User: What chemical problem does this site on a Bacillota peptidase S24/S26A/S26B/S26C domain-containing protein pose for an antibody Fv?

Target: MNYDYEGKENAITAEHLKNGEVCKVIGFGQSMSPILKSGQPVICEPVTEETDLKKNDIVLCKVKGKYYLHKISAIKNGVSYQISNNHGHVNGTISRNNIYGKVIEIL

Starting Fv: VH: EVQLVQSGAEVKKPGASVKVSCKASGYTFTFYGMHWVRQAPGQGLEWIGGIIPNKGTAVYRRKFQGRVTMTADTSTSTVYMELSSLRSEDTAVYYCARGDVRTLTLVWGQGTLVTVSS VL: DVQVTQSPSSLSASVGDRVTITCRSSQSVNPFSPGTDLSWYLHKPGKAPQLLIYEISNRASGVPDRFSGSGSGTDFTLTISSLQPEDFATYYCMQFWFNGVTFGQGTKVEIK

This is the structural model for those sequences.
């Protein structure tokens, strides 16, 4: 079972991040262990054109219609971002427009 | 640290408008919503509305809809609240307050007394 | 719209008494749901409100341990275990709900 960040609040949180607000985000499951424990809150800053996105950054993003609080595992040609859990499972590759928040603090 | 410094006390006549400023420092201004709360003499705390400075998006409590305007100036890190058609019951201390995303609480300015009297 | 009802509106108590203030919200507070939470403030005339309790039960920095918060769902309680002379003030619960806040009507605590 994949314990990814899911639910109605994901879309609401993504809208707040798109409006430029820093948000608290909570993910569930073991997909990000040991970096993130299930139910562990994080603080995300909004992703803008100026945000420096790097390999291993943890991001709130949307891949194939689903929201994930997962890591950037590869960056392709500076414009495409491979999203993976912390156990090697690739969720997909997305553009910056589907990355809403970058984790800046684990609570 | 986070500081919210408000403009000074105002005395206004009924029917006038007042514009209160709130200058923010110590954090990234555009990342956090700013709220306005007032307390009239002998009354409780009353939320007026809030603004997201980055987009200028404001939400007002229904009671104040049509009389209140909130704006933000990102170049000066300052939020403004303007309340029009003043009445004596608008006499209150007006606070700006930044939402604290970590705790979902408010960080408060020092307050601005607005007195509405003939 | 979220409604928050606080009880009692006022009380008088002696130094050393246990004081309990209750707060009821029309919208359930879920600590795992971003953008909603319940907190308690102390307010004295001429000062900005002071945070006492956040996230239902966490004391803010510098708040004495005689202050405690509890509750879940829609029902919440602030307890002062042994009232001190400096505790006379008006106490507010507050619910943060995304782009808005709602205060309870306040509880004035008077020391005899």
């Amino acid at each position: 079972m994949n314990y990814d960040y899911e639910g109605k609040e994901n879309a609401i949180t993504a809208e707040h991040l798109k409006n430029g607000e820093v948000c608290k985000v909570i993910g569930f499951g073991q997909s990000m262990s040991p970096i993130l424990k299930s139910g562990q809150p994080v603080i995300c800053e909004p992703v803008t054109e100026e945000t420096d996105l790097k390999k291993n950054d943890i991001v709130l993003c949307k891949v194939k219609g689903k929201y994930y609080l997962h890591k950037i595992s590869a960056i392709k040609n500076g414009v495409s971002y491979q999203i993976s859990n912390n156990h090697g499972h690739v969720n997909g590759t997305i553009s910056r427009n589907n990355i809403y928040g970058k984790v800046i603090e684990i609570l | 640290e986070v500081q919210l410094v408000q403009s000074g006390a105002e005395v206004k006549k009924p029917g006038a408008s007042v514009k209160v400023s709130c200058k923010a420092s110590g954090y990234t201004f555009t990342f956090y919503g700013m709220h306005w709360v007032r307390q009239a003499p002998g009354q409780g705390l009353e939320w007026i509305g809030g603004i997201i400075p980055n987009k200028g998006t404001a939400v007002y409590r229904r009671k104040f809809q049509g009389r209140v305007t909130m704006t933000a100036d990102t170049s000066t890190s300052t939020v403004y609240m303007e309340l029009s058609s003043l009445r004596s019951e608008d006499t209150a201390v007006y606070y700006c307050a930044r939402g604290d995303v970590r705790t979902l609480t408010l960080v408060w300015g020092q307050g601005t007394l607005v007195t509405v009297s003939s | 719209d979220v409604q928050v009802t606080q009880s009692p509106s006022s009380l008088s108590a002696s130094v050393g008494d246990r004081v309990t203030i209750t707060c009821r919200s029309s919208q359930s507070v879920n600590p795992f749901s971003p953008g909603t939470d319940l907190s308690w403030y102390l307010h004295k005339p001429g000062k900005a409100p002071q945070l006492l309790i956040y996230e239902i039960s966490n004391r803010a920095s510098g708040v004495p341990d005689r202050f405690s918060g509890s509750g879940s769902g829609t029902d919440f309680t602030l307890t002062i275990s042994s009232l001190q002379p400096e505790d006379f003030a008006t106490y507010y619960c507050m619910q943060f709900w995304f782009n808005g806040v709602t205060f309870g009507q306040g509880t004035k605590v008077e020391i005899k």

Expert: Its helices, strands and loops mix hydrophobic side chains with charges and exposed backbone, so a binder must cover greasy patches while giving polar groups partners to replace water. All structures and outcomes here are predictions from a structural model, plausible but untested by experiment.

Binder residues carry HC or LC for heavy or light chain, and unprefixed residues are the target's. Numbering is sequential along each chain.

User: What happens with HC V101→I and LC F98→D?

Expert: HC V101 rests against V22, C23 and K24, and LC F98 against I12 and H16. Computed binding goes down sharply, with no reliable pose. Putting a charge beside I12 may be costly, though either substitution could be responsible.

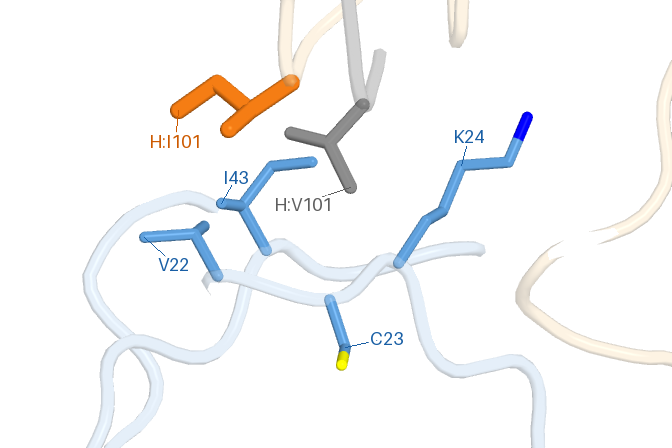
HC V101→I near V22, C23 and K24, with the old side chain gray, the new one orange and target residues blue. In every panel, a dashed line is a polar contact in that particular model; the text goes by what most predictions agree on, which may be fewer bonds.

User: And HC R102→V?

Expert: The arginine makes a backbone hydrogen bond to K24 and a salt bridge with E105. Predicted binding is far weaker, and no clear pose emerges. Valine cannot pair with E105, which probably matters.

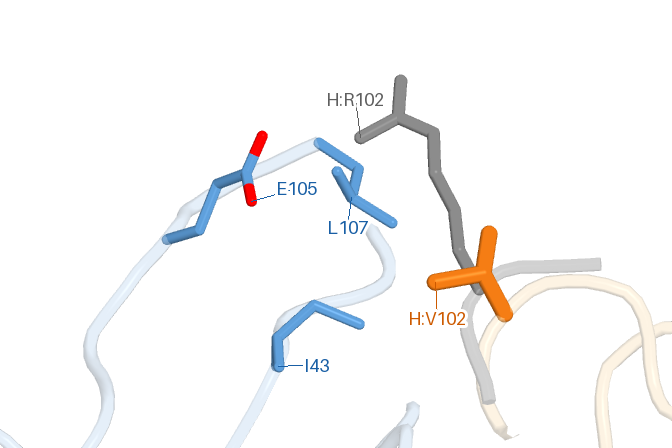
HC R102→V near I43, E105 and L107.

User: What about HC V101→P?

Expert: The valine touches V22, C23 and K24. This variant comes out ahead in the prediction and becomes the running best. Proline keeps V22 and C23, while HC K55 gains a hydrogen bond to the K18 backbone. The ring may hold the loop in a suitable shape.

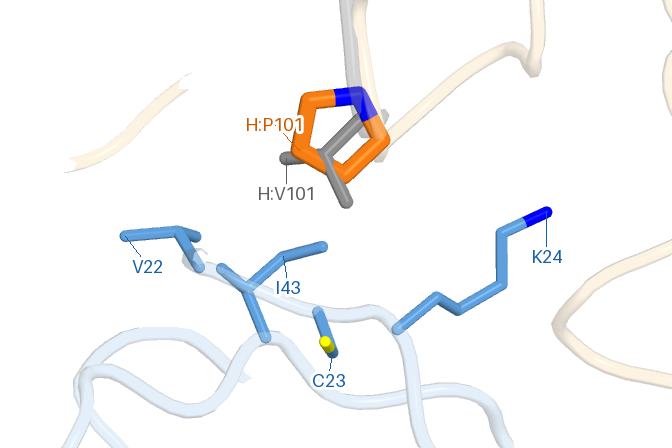
HC V101→P beside V22, C23 and K24.

User: How does HC K55→Q fare?

Expert: Besides bonding to K18, the lysine lies against N19. The substitution is predicted to weaken binding greatly, leaving the pose uncertain. Lysine's reach or charge seems important here.

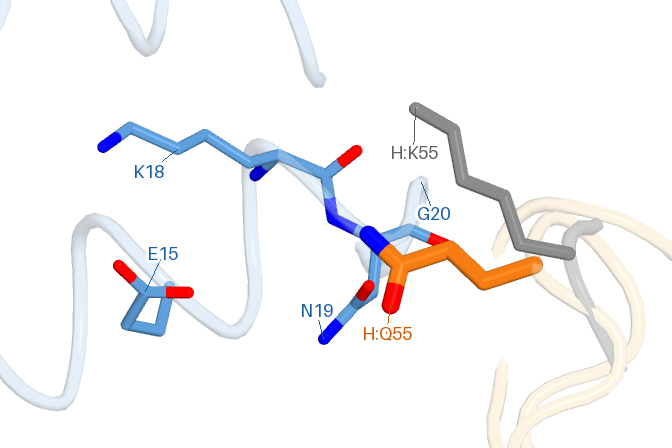
HC K55→Q near K18 and N19, with the variant laid onto the earlier pose.

User: What do LC F32→I and LC P34→Y do?

Expert: LC F32 touches F28 and G39, while LC P34 meets K24, V25 and I26. Computed binding drops steeply, without a dependable pose. Losing aromatic packing or crowding the proline's niche could each explain it.

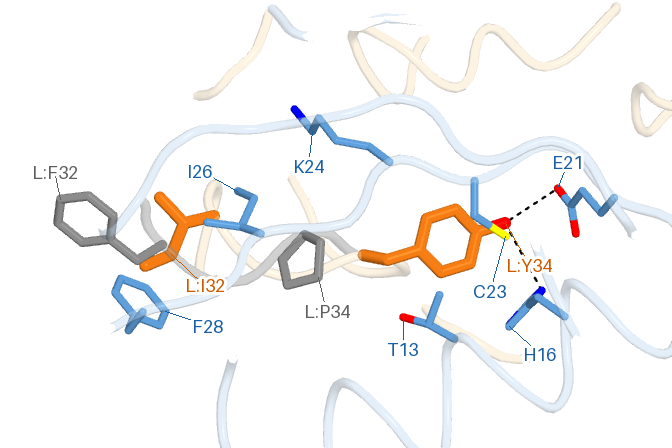
LC P34→Y and LC F32→I near K24, I26 and F28.

User: And LC G35→H?

Expert: The glycine has no stable target contact. Predicted binding is stronger, making this the running best. Histidine hydrogen-bonds to E9 and T13 and packs against both and I12, apparently filling unused space along the helix. LC N30 also gains packing with Y5, and LC P34 with E9.

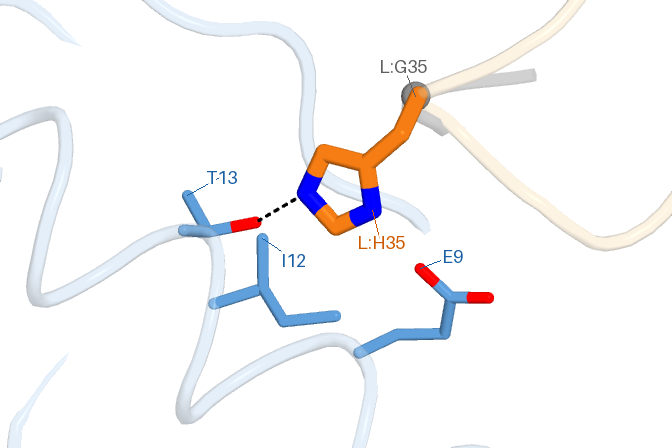
LC G35→H beside E9, I12 and T13.

User: What about HC F31→H with HC P101→V?

Expert: HC F31 bonds backbone to backbone with V22 and covers V22, E45 and P46; HC P101 touches V22 and C23. The pair comes out far behind in the prediction. Histidine keeps only the V22 contacts, valine regains K24, and LC H35 loses some packing. Undoing the proline likely costs something, and the smaller, more polar histidine may add to that.

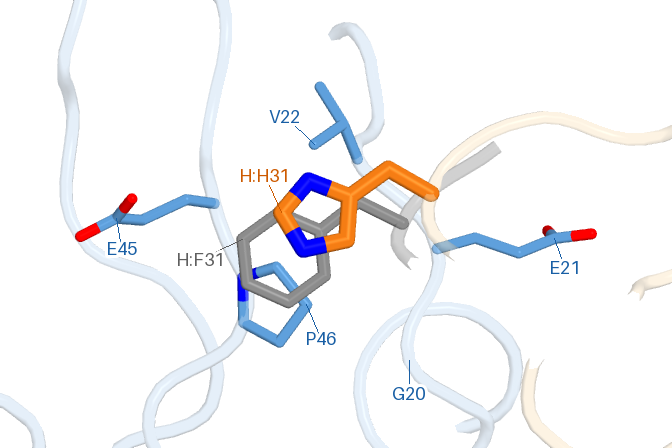
HC F31→H near V22, E45 and P46.

User: How about HC R102→Q with LC N30→W?

Expert: HC R102 engages K24, E105 and I43, while LC N30 hydrogen-bonds and packs with Y5. Predicted binding is much weaker, with no settled pose. Glutamine gives up the charge and tryptophan may crowd Y5, but this variant cannot separate the effects.

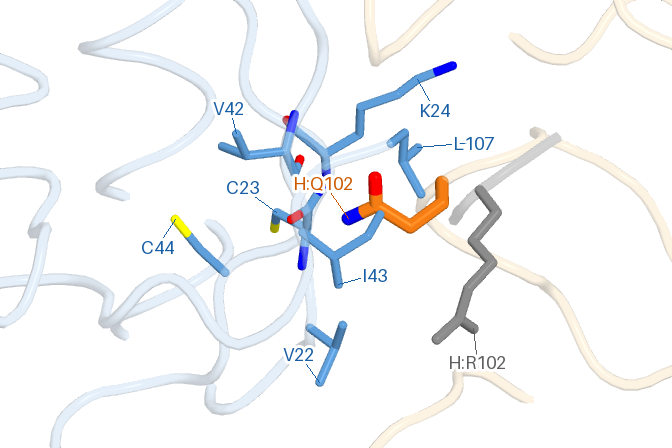
HC R102→Q near K24 and I43, with the variant laid onto the earlier pose.

User: And HC I52→L with HC R102→F?

Expert: HC I52 lies against N19 and E21, and the arginine holds K24, I43 and E105. Computed binding falls a long way, and the pose is unresolved. Hydrophobic bulk probably cannot replace the salt bridge, though leucine may contribute.

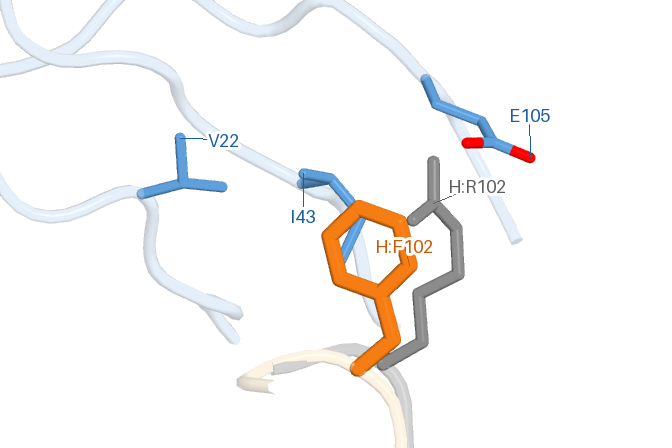
HC R102→F near V22, I43 and E105.

User: What follows from HC I52→N and LC N30→D?

Expert: The isoleucine contacts N19 and E21, and LC N30 bonds to Y5. Together the substitutions are predicted to weaken binding severely, with no trustworthy pose. Aspartate might be unwelcome near the helix bearing E9, but neither change is isolated.

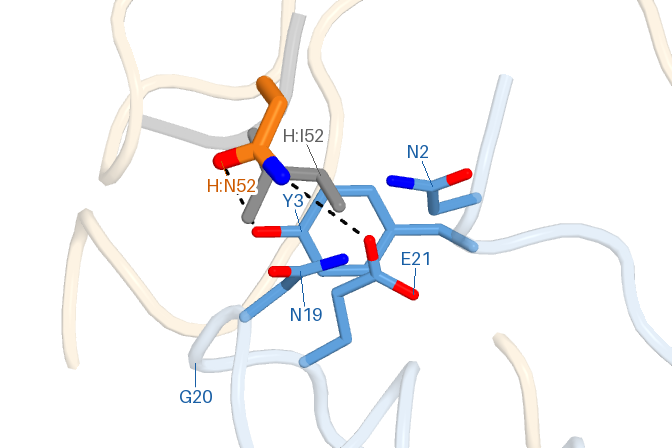
HC I52→N near N19, G20 and E21.

User: What does HC R102→Q do alone?

Expert: It replaces the partner of K24, I43 and E105. Computed binding goes far down, again without a clear pose. Valine and glutamine each lose on their own, suggesting that this position needs arginine's charge and length.

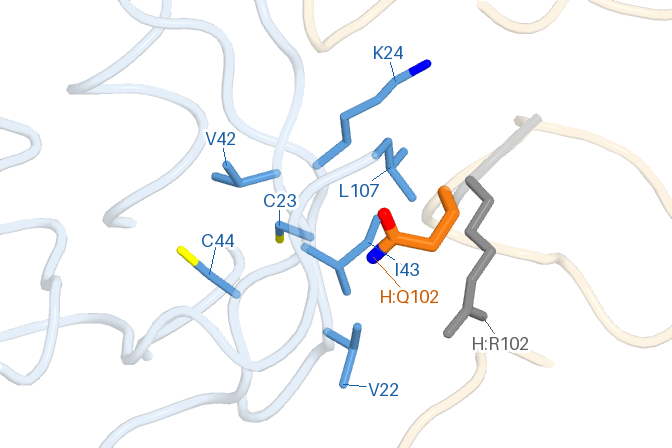
HC R102→Q near K24, I43 and L107, with the variant laid onto the earlier pose.

User: And HC I52→N with LC W97→R?

Expert: HC I52 touches N19 and E21; LC W97 has no lasting contact. The pair is predicted to strengthen binding and becomes the running best. HC N52 hydrogen-bonds to E21 and the N19 backbone, HC N54 also bonds to that backbone, and HC L104 reaches K24. Polar pairing plausibly helps, casting suspicion on LC N30→D earlier. LC R97 makes no steady contact but could act indirectly.

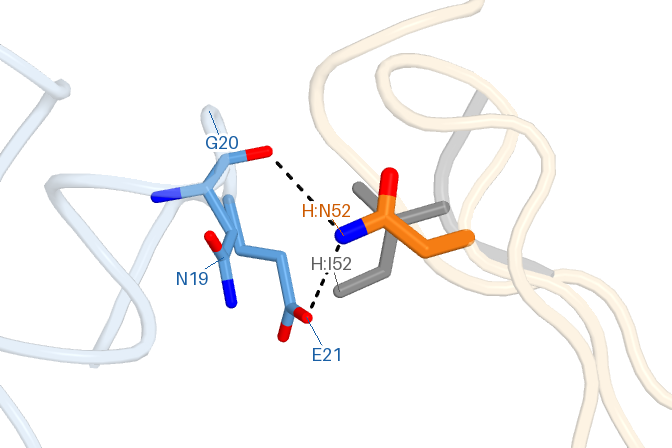
HC I52→N beside N19, G20 and E21.

User: How does HC L104→E compare?

Expert: The leucine leans on K24. Predicted binding is far weaker. Glutamate still touches K24 but forms no salt bridge, and HC R102 trades I43 for L107. Since LC E55 already pairs with K24, another acid may shed water for little return.

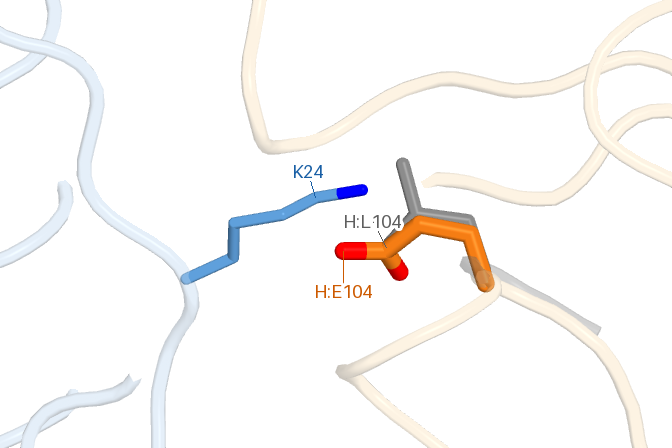
HC L104→E beside K24.

User: What about HC G33→I with LC S33→K?

Expert: The glycine lacks a stable contact, and the serine hydrogen-bonds to E9. Computed binding goes up, so both substitutions enter the running best. Isoleucine packs against E21, and lysine against Y5 and E9 without a salt bridge. Added packing from either may outweigh the lost hydrogen bonds, from serine to E9 and HC N52 to E21.

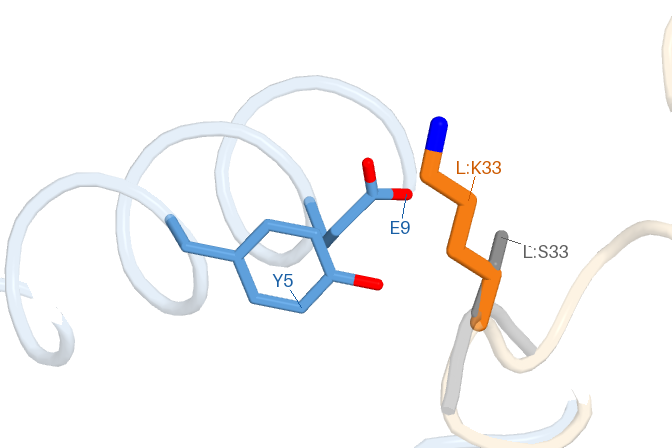
LC S33→K beside Y5 and E9.

User: And HC T105→S with LC H35→N?

Expert: HC T105 has no regular target partner, whereas LC H35 bonds to E9. This variant lands far behind in the prediction. The pose changes, and neither new residue holds a contact. Asparagine may be too short for E9, though serine could also alter its own loop.

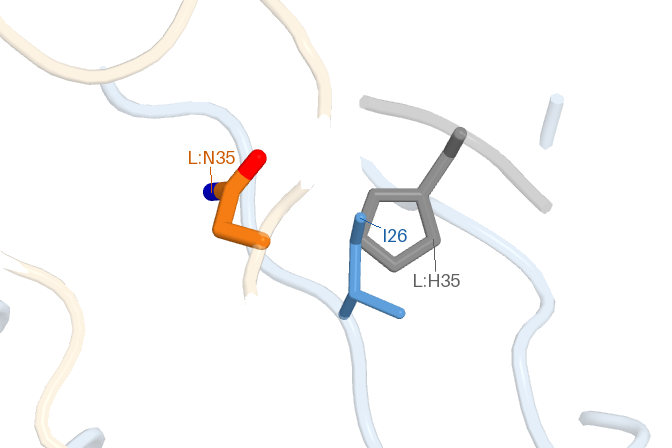
LC H35→N with I26, the old binder laid onto the new pose.

User: What does LC H35→R do?

Expert: It replaces the histidine bonded to E9. Predicted binding is weaker. Arginine instead bonds and packs with H16 and forms a salt bridge with E21, while LC F98 loses I12, T13 and C23. The new contacts seem not to repay that lost packing.

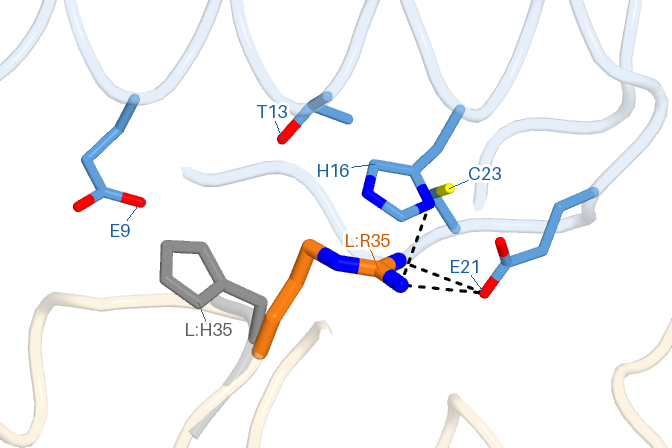
LC H35→R near E9, H16 and E21.

User: How about HC N52→L with HC L104→V?

Expert: HC N52 bonds to the N19 backbone, and HC L104 only grazes K24. Computed binding goes down heavily. The pose shifts, neither replacement keeps a contact, and HC P101 leaves V22 and C23. Leucine's side chain cannot hydrogen-bond, which may loosen this edge, although valine's share is unknown.

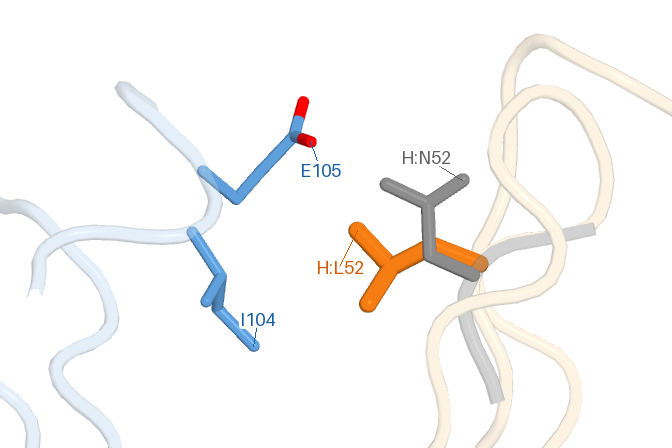
HC N52→L with target I104 and E105, the old binder laid onto the new pose.

User: Which design is best overall?

Expert: It carries HC G33→I, HC I52→N, HC V101→P, LC S33→K, LC G35→H and LC W97→R. Its predicted binding is far stronger than the start's, with a confidently modelled interface.

Its sequence: VH: EVQLVQSGAEVKKPGASVKVSCKASGYTFTFYIMHWVRQAPGQGLEWIGGINPNKGTAVYRRKFQGRVTMTADTSTSTVYMELSSLRSEDTAVYYCARGDPRTLTLVWGQGTLVTVSS VL: DVQVTQSPSSLSASVGDRVTITCRSSQSVNPFKPHTDLSWYLHKPGKAPQLLIYEISNRASGVPDRFSGSGSGTDFTLTISSLQPEDFATYYCMQFRFNGVTFGQGTKVEIK

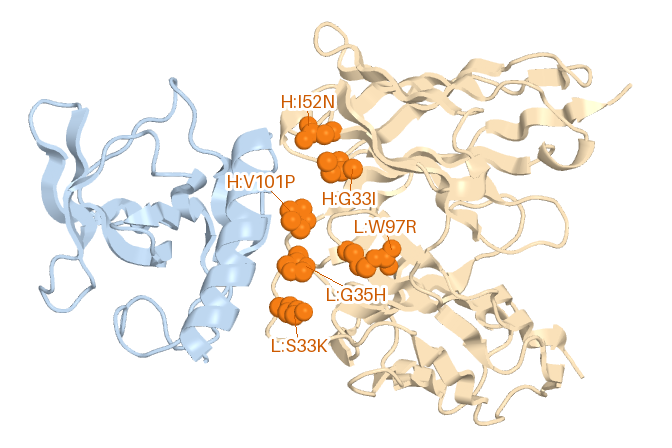
The final complex, with the target pale blue, the binder pale orange and side chains that differ from the start as orange spheres.

User: What does this target want from a binder?

Expert: The predictions favor arginine at HC 102, pairing with E105, and proline at HC 101 against V22 and C23. Around N19 they favor lysine at HC 55 and probably a hydrogen-bonding asparagine at HC 52. Histidine at LC 35 suits E9. Isoleucine at HC 33 and lysine at LC 33 add packing, though they are supported only as a pair.

The favored interface also keeps the rings of HC F31, LC F32, LC P34 and LC F98, and the bond from LC N30 to Y5, each changed only alongside another substitution. The salt bridge from LC E55 to K24 stays throughout the running best designs.

The predictions argue against removing the charge at HC 102 or HC 55, placing an acid at HC 104, and buying a new salt bridge at the cost of a neighbor's hydrophobic packing.